The target was the Up-regulated in Daf-2 domain-containing protein from Pseudoalteromonas.

Target sequence: MSKGNLNVSITNLTGETIYDVSFLHNYKNDAYNEGRTATIEKGETIGVGEVTFWTESENDAANFWWVQFEHFETYYASQLGKFNCELTIDDKTSDGAVRIIVTLDEMTVTPPVSDPKSTKIKATKR

Starting nanobody, numbered sequentially along the chain: QVQLQESGGGLVQAGGSLRLSCTVSGRIPLAFTIGWFRQAAGKGREFVAAMSWLDGETYHTDSVKGRFTISKDSAKNTMYLQMNSLKPEDTAVYYCAHSRFPFLFGKEGVYDNWGQGTQVTVSS

Predicted structure:
Amino acid sequence: MSKGNLNVSITNLTGETIYDVSFLHNYKNDAYNEGRTATIEKGETIGVGEVTFWTESENDAANFWWVQFEHFETYYASQLGKFNCELTIDDKTSDGAVRIIVTLDEMTVTPPVSDPKSTKIKATKR
Amino acid sequence: QVQLQESGGGLVQAGGSLRLSCTVSGRIPLAFTIGWFRQAAGKGREFVAAMSWLDGETYHTDSVKGRFTISKDSAKNTMYLQMNSLKPEDTAVYYCAHSRFPFLFGKEGVYDNWGQGTQVTVSS
């Protein structure tokens, strides 16, 4: 089992300024990483933290990603617990970063080497 | 930034009741969780109960289920922990804490703003 660590950024492609932005990365039940920032202006990319993960895991269904943010009176979040975007040995050794890209209806996770994956973001009005 | 202020602690006999309050102020997001934790002398801090503010979902640790009730007054930005049928093992400093996540209720590491704590002492 080999430990990796990658920086994480969020890119705001919603077309709007977004507020109260957070991500969660969950590797195995009790291992999680999170990061947050108060504001991301439209079109900006902000570094929000880092993730620790393990490669060569024998039960490797464990790189789950989630995002939330607000715009006006509307709360936006992806679905917890269902969205896996794998991090690999090649990602670990790349010295690159994970980029989370958000629109109002989609989150895309782009590892430095591995293929990006996307999931829906759901809006909840106040 | 969110600020938290607890009140309502004190000394009570076993079998008695207390109500703790946690008032939330500052810049308050639409979705968040307020949790109660407690720490007895010489022990680690443990989760008691929490509420997801936006949807009102609650979670209680097993040892307080049926005895403790969590509720809110949205107009006052205040959460309440009603503690009934108190036992000496409930003696602890009780802290309210804020998490940006509307889940992970019992995961202490996701709570990033904490109140100062209020002492609850239950005598036998």

All structures and binding changes here were computed, not measured.

Following L30V and R100T, the nanobody was predicted to bind more tightly. In CDR1, V30 kept the backbone hydrogen bond to target E70 and traded packing on T74 for Y75. In CDR3, T100 gave up arginine's salt bridge with target D20 but escaped the like charge of target R36, which now contacted binder F101 and V110. Relieved repulsion may have helped, though neither substitution was tested alone. This mutant became the incumbent.

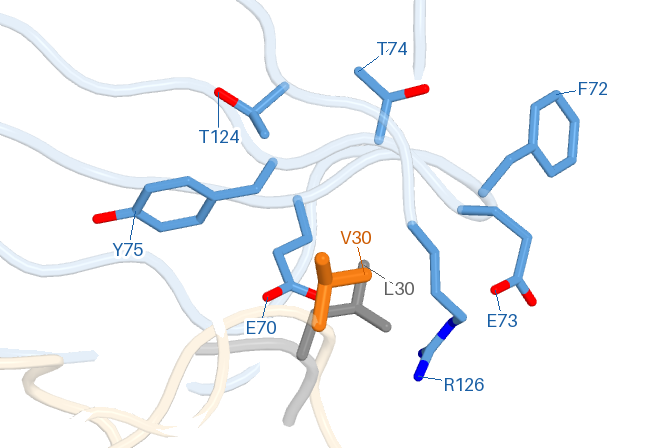
L30V beside target E70, E73, Y75 and R126, with the old side chain gray, the new one orange and target residues blue. Throughout, dashed lines are the polar contacts of just the one model drawn; only those that persist from model to model count as bonds in the text.

Relative to the incumbent, V110I was predicted to bind far worse, and no reliable complex emerged. V110, in CDR3, had hydrogen-bonded to target R36 through its backbone, which isoleucine could also do. The extra carbon may have been hard to accommodate, but the contacts did not explain so large a loss.

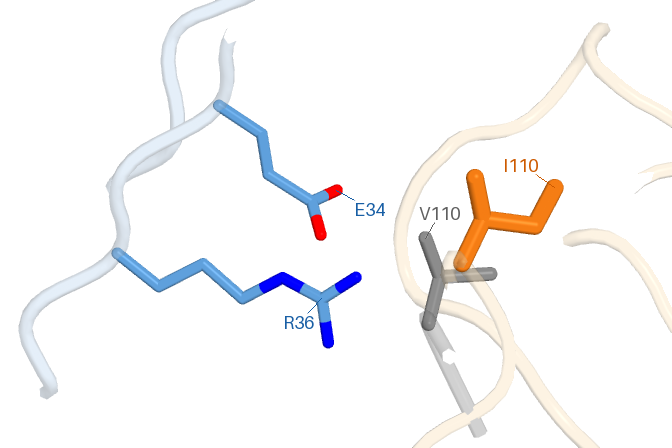
V110I with target E34 and R36.

With V30K, T100R and P102W introduced, predicted affinity rose. The nanobody shifted on the target, and the restored R100, though again near R36, now formed a salt bridge with E34 and a hydrogen bond to S22. K30 lost the bond to target E70 and paired with E73, close to the positive R126.

In CDR3, P102 had rested on target W66, whereas W102 lay against Q68, F69 and Y75 and made a backbone hydrogen bond to Q68. Tryptophan offers a broad ring and a backbone NH that proline lacks, so it plausibly contributed, but its share could not be separated. All three were carried forward.

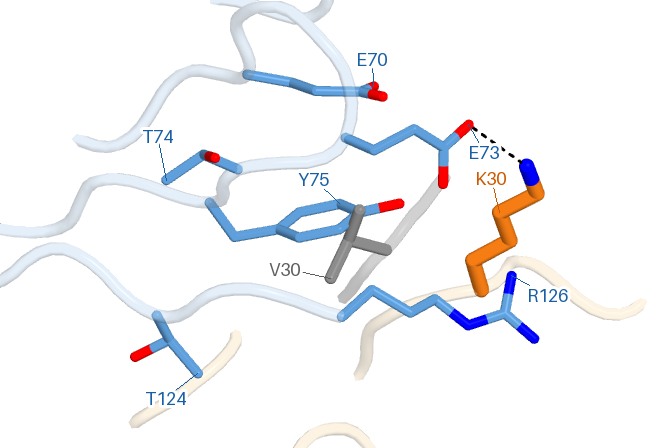
V30K with target E70, E73, Y75 and R126.

R100E on the binder lowered predicted binding against the incumbent. Glutamate turned the repulsion with target R36 into a salt bridge and kept the backbone bond to Q68, but lost the links to S22 and E34. In this pose those links were apparently worth more, and a negative charge near E34 may have added a cost. R100 stayed.

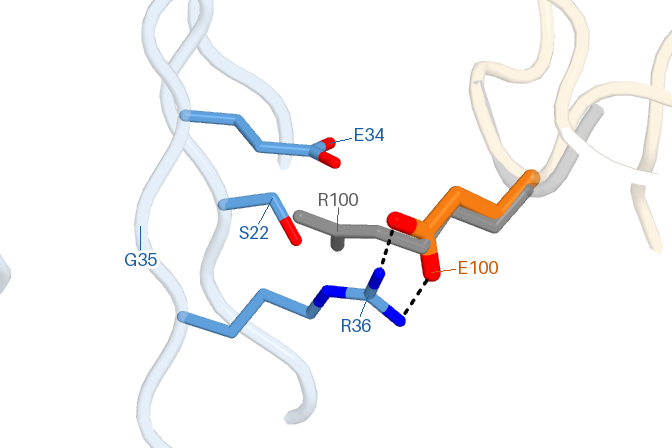
R100E with target S22, E34 and R36.

Following D55S and F101L, the modelled binding was weaker. CDR2 position 55 only grazed the target with either side chain. F101 in CDR3, however, had spread across target S22, F23, L24, E34 and Q68, and leucine reached only Q68. Losing the ring was the likelier cause, despite new contacts from binder W102 and F105. The mutant was dropped.

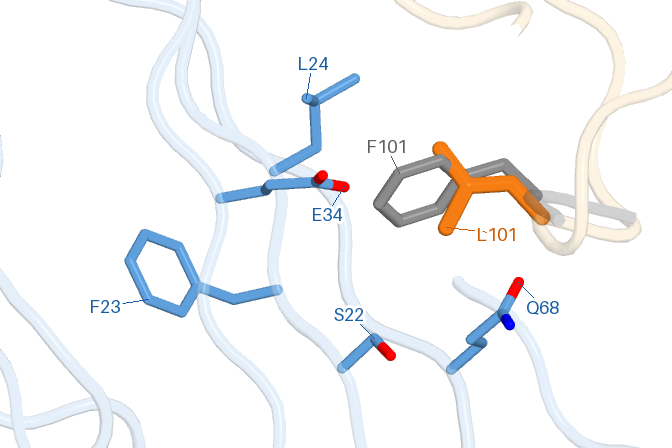
F101L with target S22, F23, L24, E34 and Q68.

Relative to the incumbent, the mutant with L54G, R100K and F103L was expected to bind far worse, and could not be placed with confidence. Glycine removed the CDR2 side chain that had rested on target Y75, T124 and R126. Lysine kept the charge at 100 but not arginine's forked hydrogen-bonding group, and leucine replaced a CDR3 ring that had covered target A77 and L80. Any of these could have mattered.

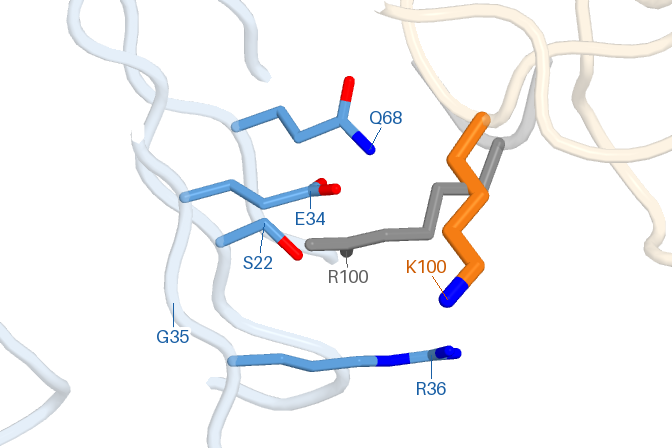
R100K, laid onto the earlier design's pose, with target S22, E34, R36 and Q68.

With A31M introduced, predicted affinity fell. This CDR1 position touched target Y75 both before and after, so the longer side chain found no new partner. Binder W102 even gained contact with target A77, which left the drop unexplained by the contacts. Alanine was kept.

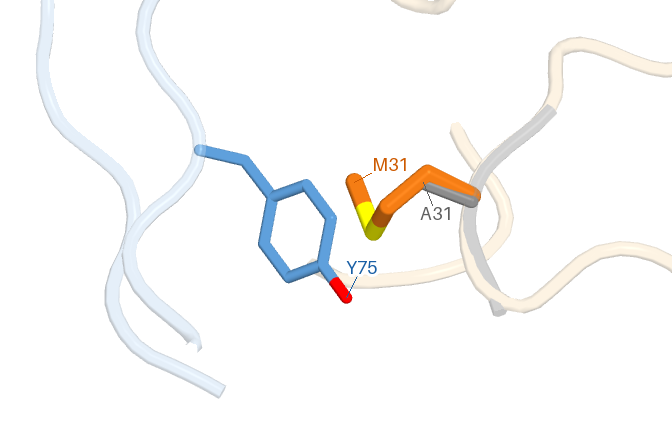
A31M with target Y75.

K107M on the binder raised predicted binding above the incumbent's. K107, in CDR3, had lain against target Y32 and W66 with its charge near target K82. Methionine kept the aromatic contacts, added N26 and removed that repulsion, while binder K30 also ceased to crowd the charge of target R126. A long, neutral side chain probably suited this aromatic patch better, and the mutant became the incumbent.

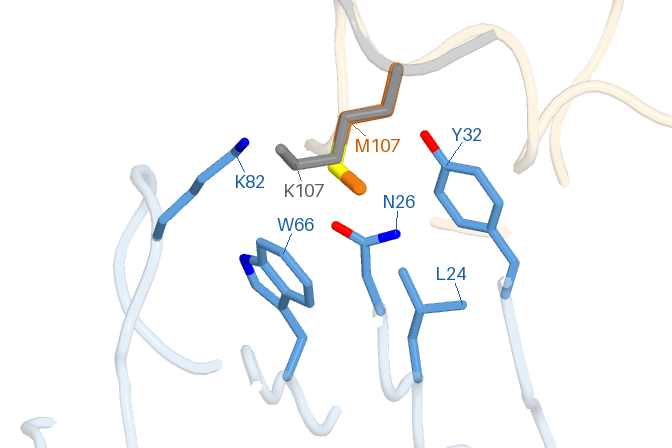
K107M with target N26, Y32, W66 and K82.

Following G109F, the nanobody was predicted to bind about as tightly as before. In CDR3, glycine had hardly reached target Y32, while phenylalanine covered L24, N26 and Y32. But binder M107 lost N26 and Y32, and D55 lost T124. The ring seemed mostly to take over surface that was already occupied, and G109 stayed.

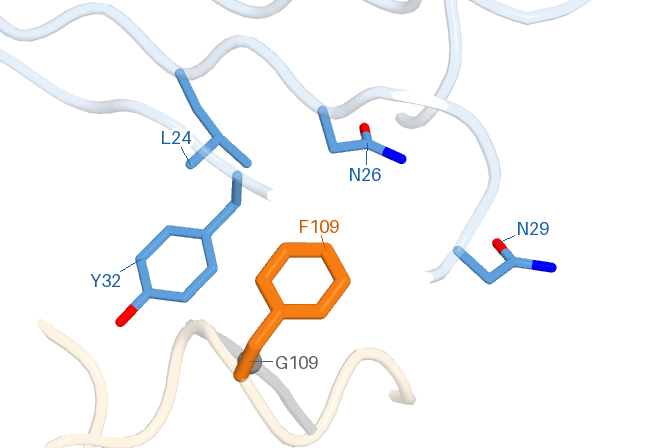
G109F with target L24, N26 and Y32.

Relative to the incumbent, K30D with A31Y was predicted to bind worse. By now K30 held target R126 through a backbone hydrogen bond. Aspartate formed a salt bridge with R126 and a hydrogen bond to Y75, while Y31 added T124 to the Y75 contact. These apparent gains did not account for the result, though a larger residue at 31 had also fared worse in A31M. Neither was kept.

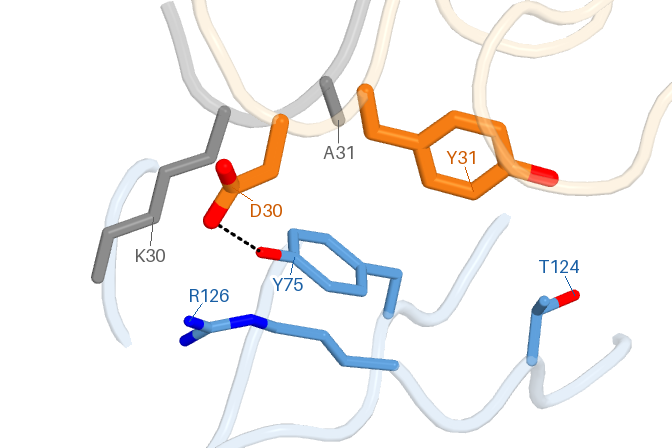
K30D and A31Y with target Y75, T124 and R126.

With W102P, M107K and V110L introduced, predicted affinity fell sharply, leaving no trustworthy pose. The reversions removed the tryptophan from target Q68, F69 and Y75 and put a charge back at 107. Leucine enlarged V110, which in the incumbent sat against target L24 and Y32. P102 and K107 had coexisted in earlier modelled complexes, so V110L or the changed context may have contributed.

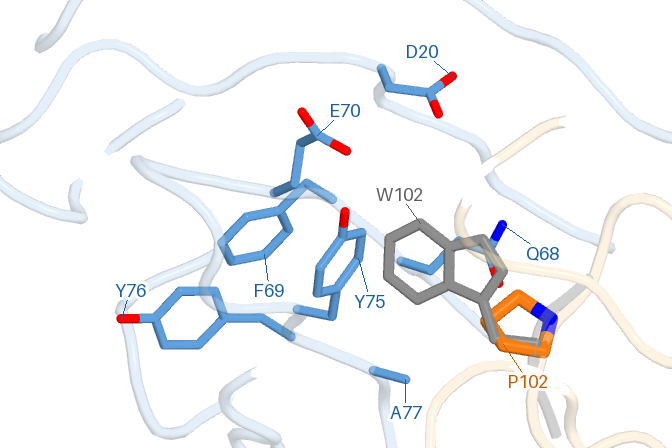
W102P, laid onto the earlier design's pose, with target Q68, F69 and Y75.

K30I, F101S and L104Y on the binder sent predicted binding far below the incumbent's, without a credible complex. Serine could hardly replace F101's ring across target S22, F23 and L24, making it a natural suspect. Still, tyrosine also put a larger, more polar group where L104 in CDR3 had met target W66, and isoleucine changed the residue whose backbone bonded to R126. The blame could not be divided.

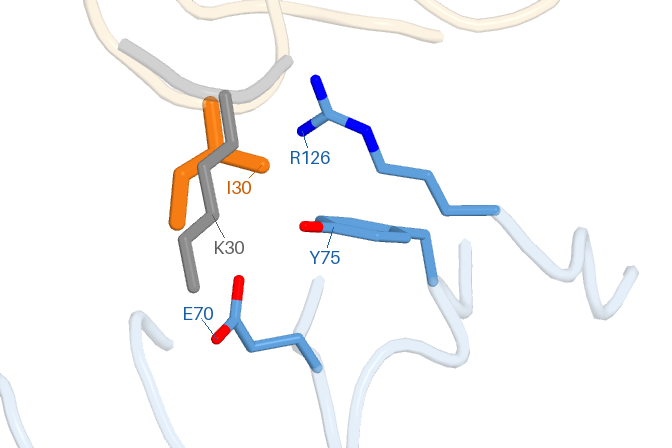
K30I, laid onto the earlier design's pose, with target E70, Y75 and R126.

Following L54V and V110F, the computed binding was weaker. The shorter V54 kept target Y75 and T124 but lost R126. F110 added N26 to valine's contacts with L24 and Y32, yet binder F101 lost F23, L104 lost W66 and M107 lost Y32. Other CDR3 residues found new partners, suggesting that the bulky ring rearranged the loop without improving its fit, although L54V may have shared the cost. The incumbent stood.

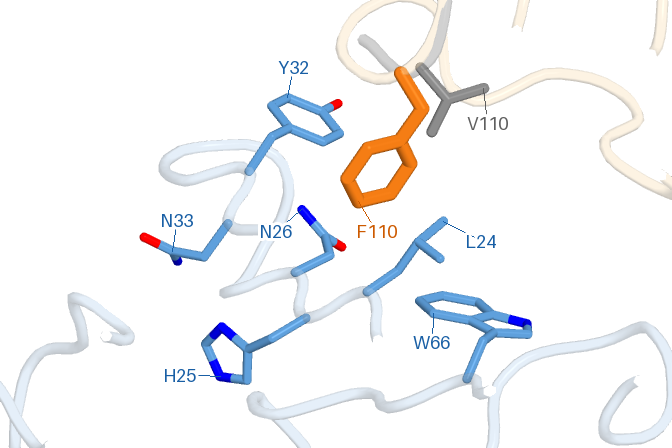
V110F with target L24, N26, Y32 and W66.

Relative to the incumbent, F101Y with F103L was predicted to bind far worse. Y101 hydrogen-bonded to target E34 and lay on L24 and W66, but left S22, F23 and Q68. L103 kept target L80 and lost A77. The hydroxyl may have drawn the ring out of place while leucine covered less surface, and the new bond apparently did not compensate. Both phenylalanines stayed.

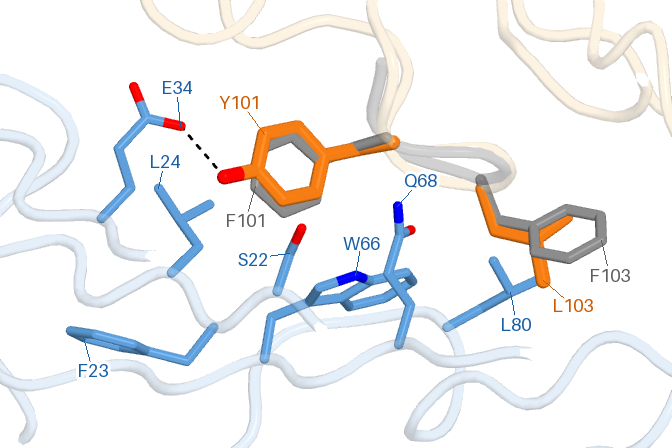
F101Y and F103L with target S22, F23, L24, E34, W66, Q68 and L80.

With K30E, F101I and W102N introduced, predicted affinity dropped steeply, and no dependable pose was found. Glutamate reversed the charge beside target R126, while the other substitutions removed the adjacent rings that had spanned the target from S22 and L24 to F69 and Y75. Losing that packing was a plausible cause, though it was not isolated.

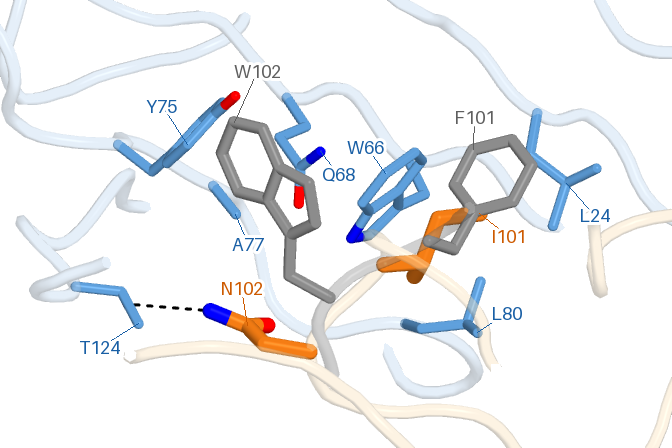
W102N and F101I, laid out with target L24, W66, Q68 and Y75.

The best design overall was therefore the K107M mutant, which differed from the start by L30K, P102W and K107M. It had a confidently modelled interface and was predicted to bind far better than the starting nanobody.

Final sequence: QVQLQESGGGLVQAGGSLRLSCTVSGRIPKAFTIGWFRQAAGKGREFVAAMSWLDGETYHTDSVKGRFTISKDSAKNTMYLQMNSLKPEDTAVYYCAHSRFWFLFGMEGVYDNWGQGTQVTVSS

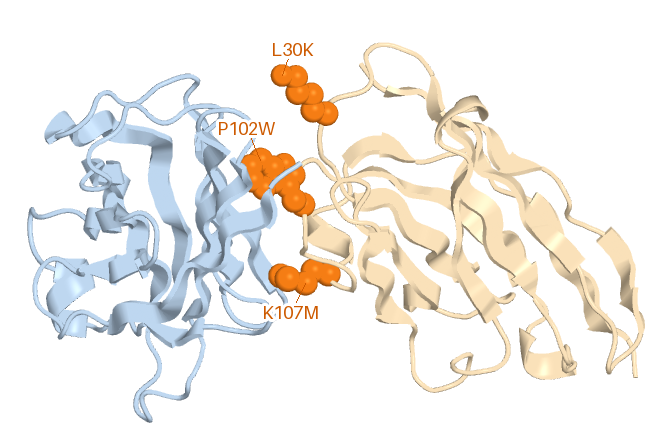
The final complex, with the target pale blue, the binder pale orange and side chains that differ from the start as orange spheres.

The predictions favored a largely hydrophobic CDR3 laid across the target's strands. At its center were F101 on target S22, F23, L24, E34 and Q68, W102 on Q68, F69 and Y75, and F103 on A77 and L80. Every mutant that replaced one of these rings fared worse, although always alongside other substitutions. L104 and a neutral M107 covered target W66, with methionine preferred to lysine near K82. In the final pose, arginine at 100, bonded to target S22 and E34, beat glutamate despite the nearby R36.

Around that core, the predictions favored a small A31 and a full-length L54 against target Y75, and valine at 110 against L24 and Y32. Binder K30's backbone bond to R126 and E57's salt bridge with K122 completed the interface, though neither was tested alone. The changes to avoid were extra bulk at 31 or 110, a positive charge at 107 and loss of the central rings. New salt bridges or added packing brought no predicted gain when they displaced contacts the binder already had.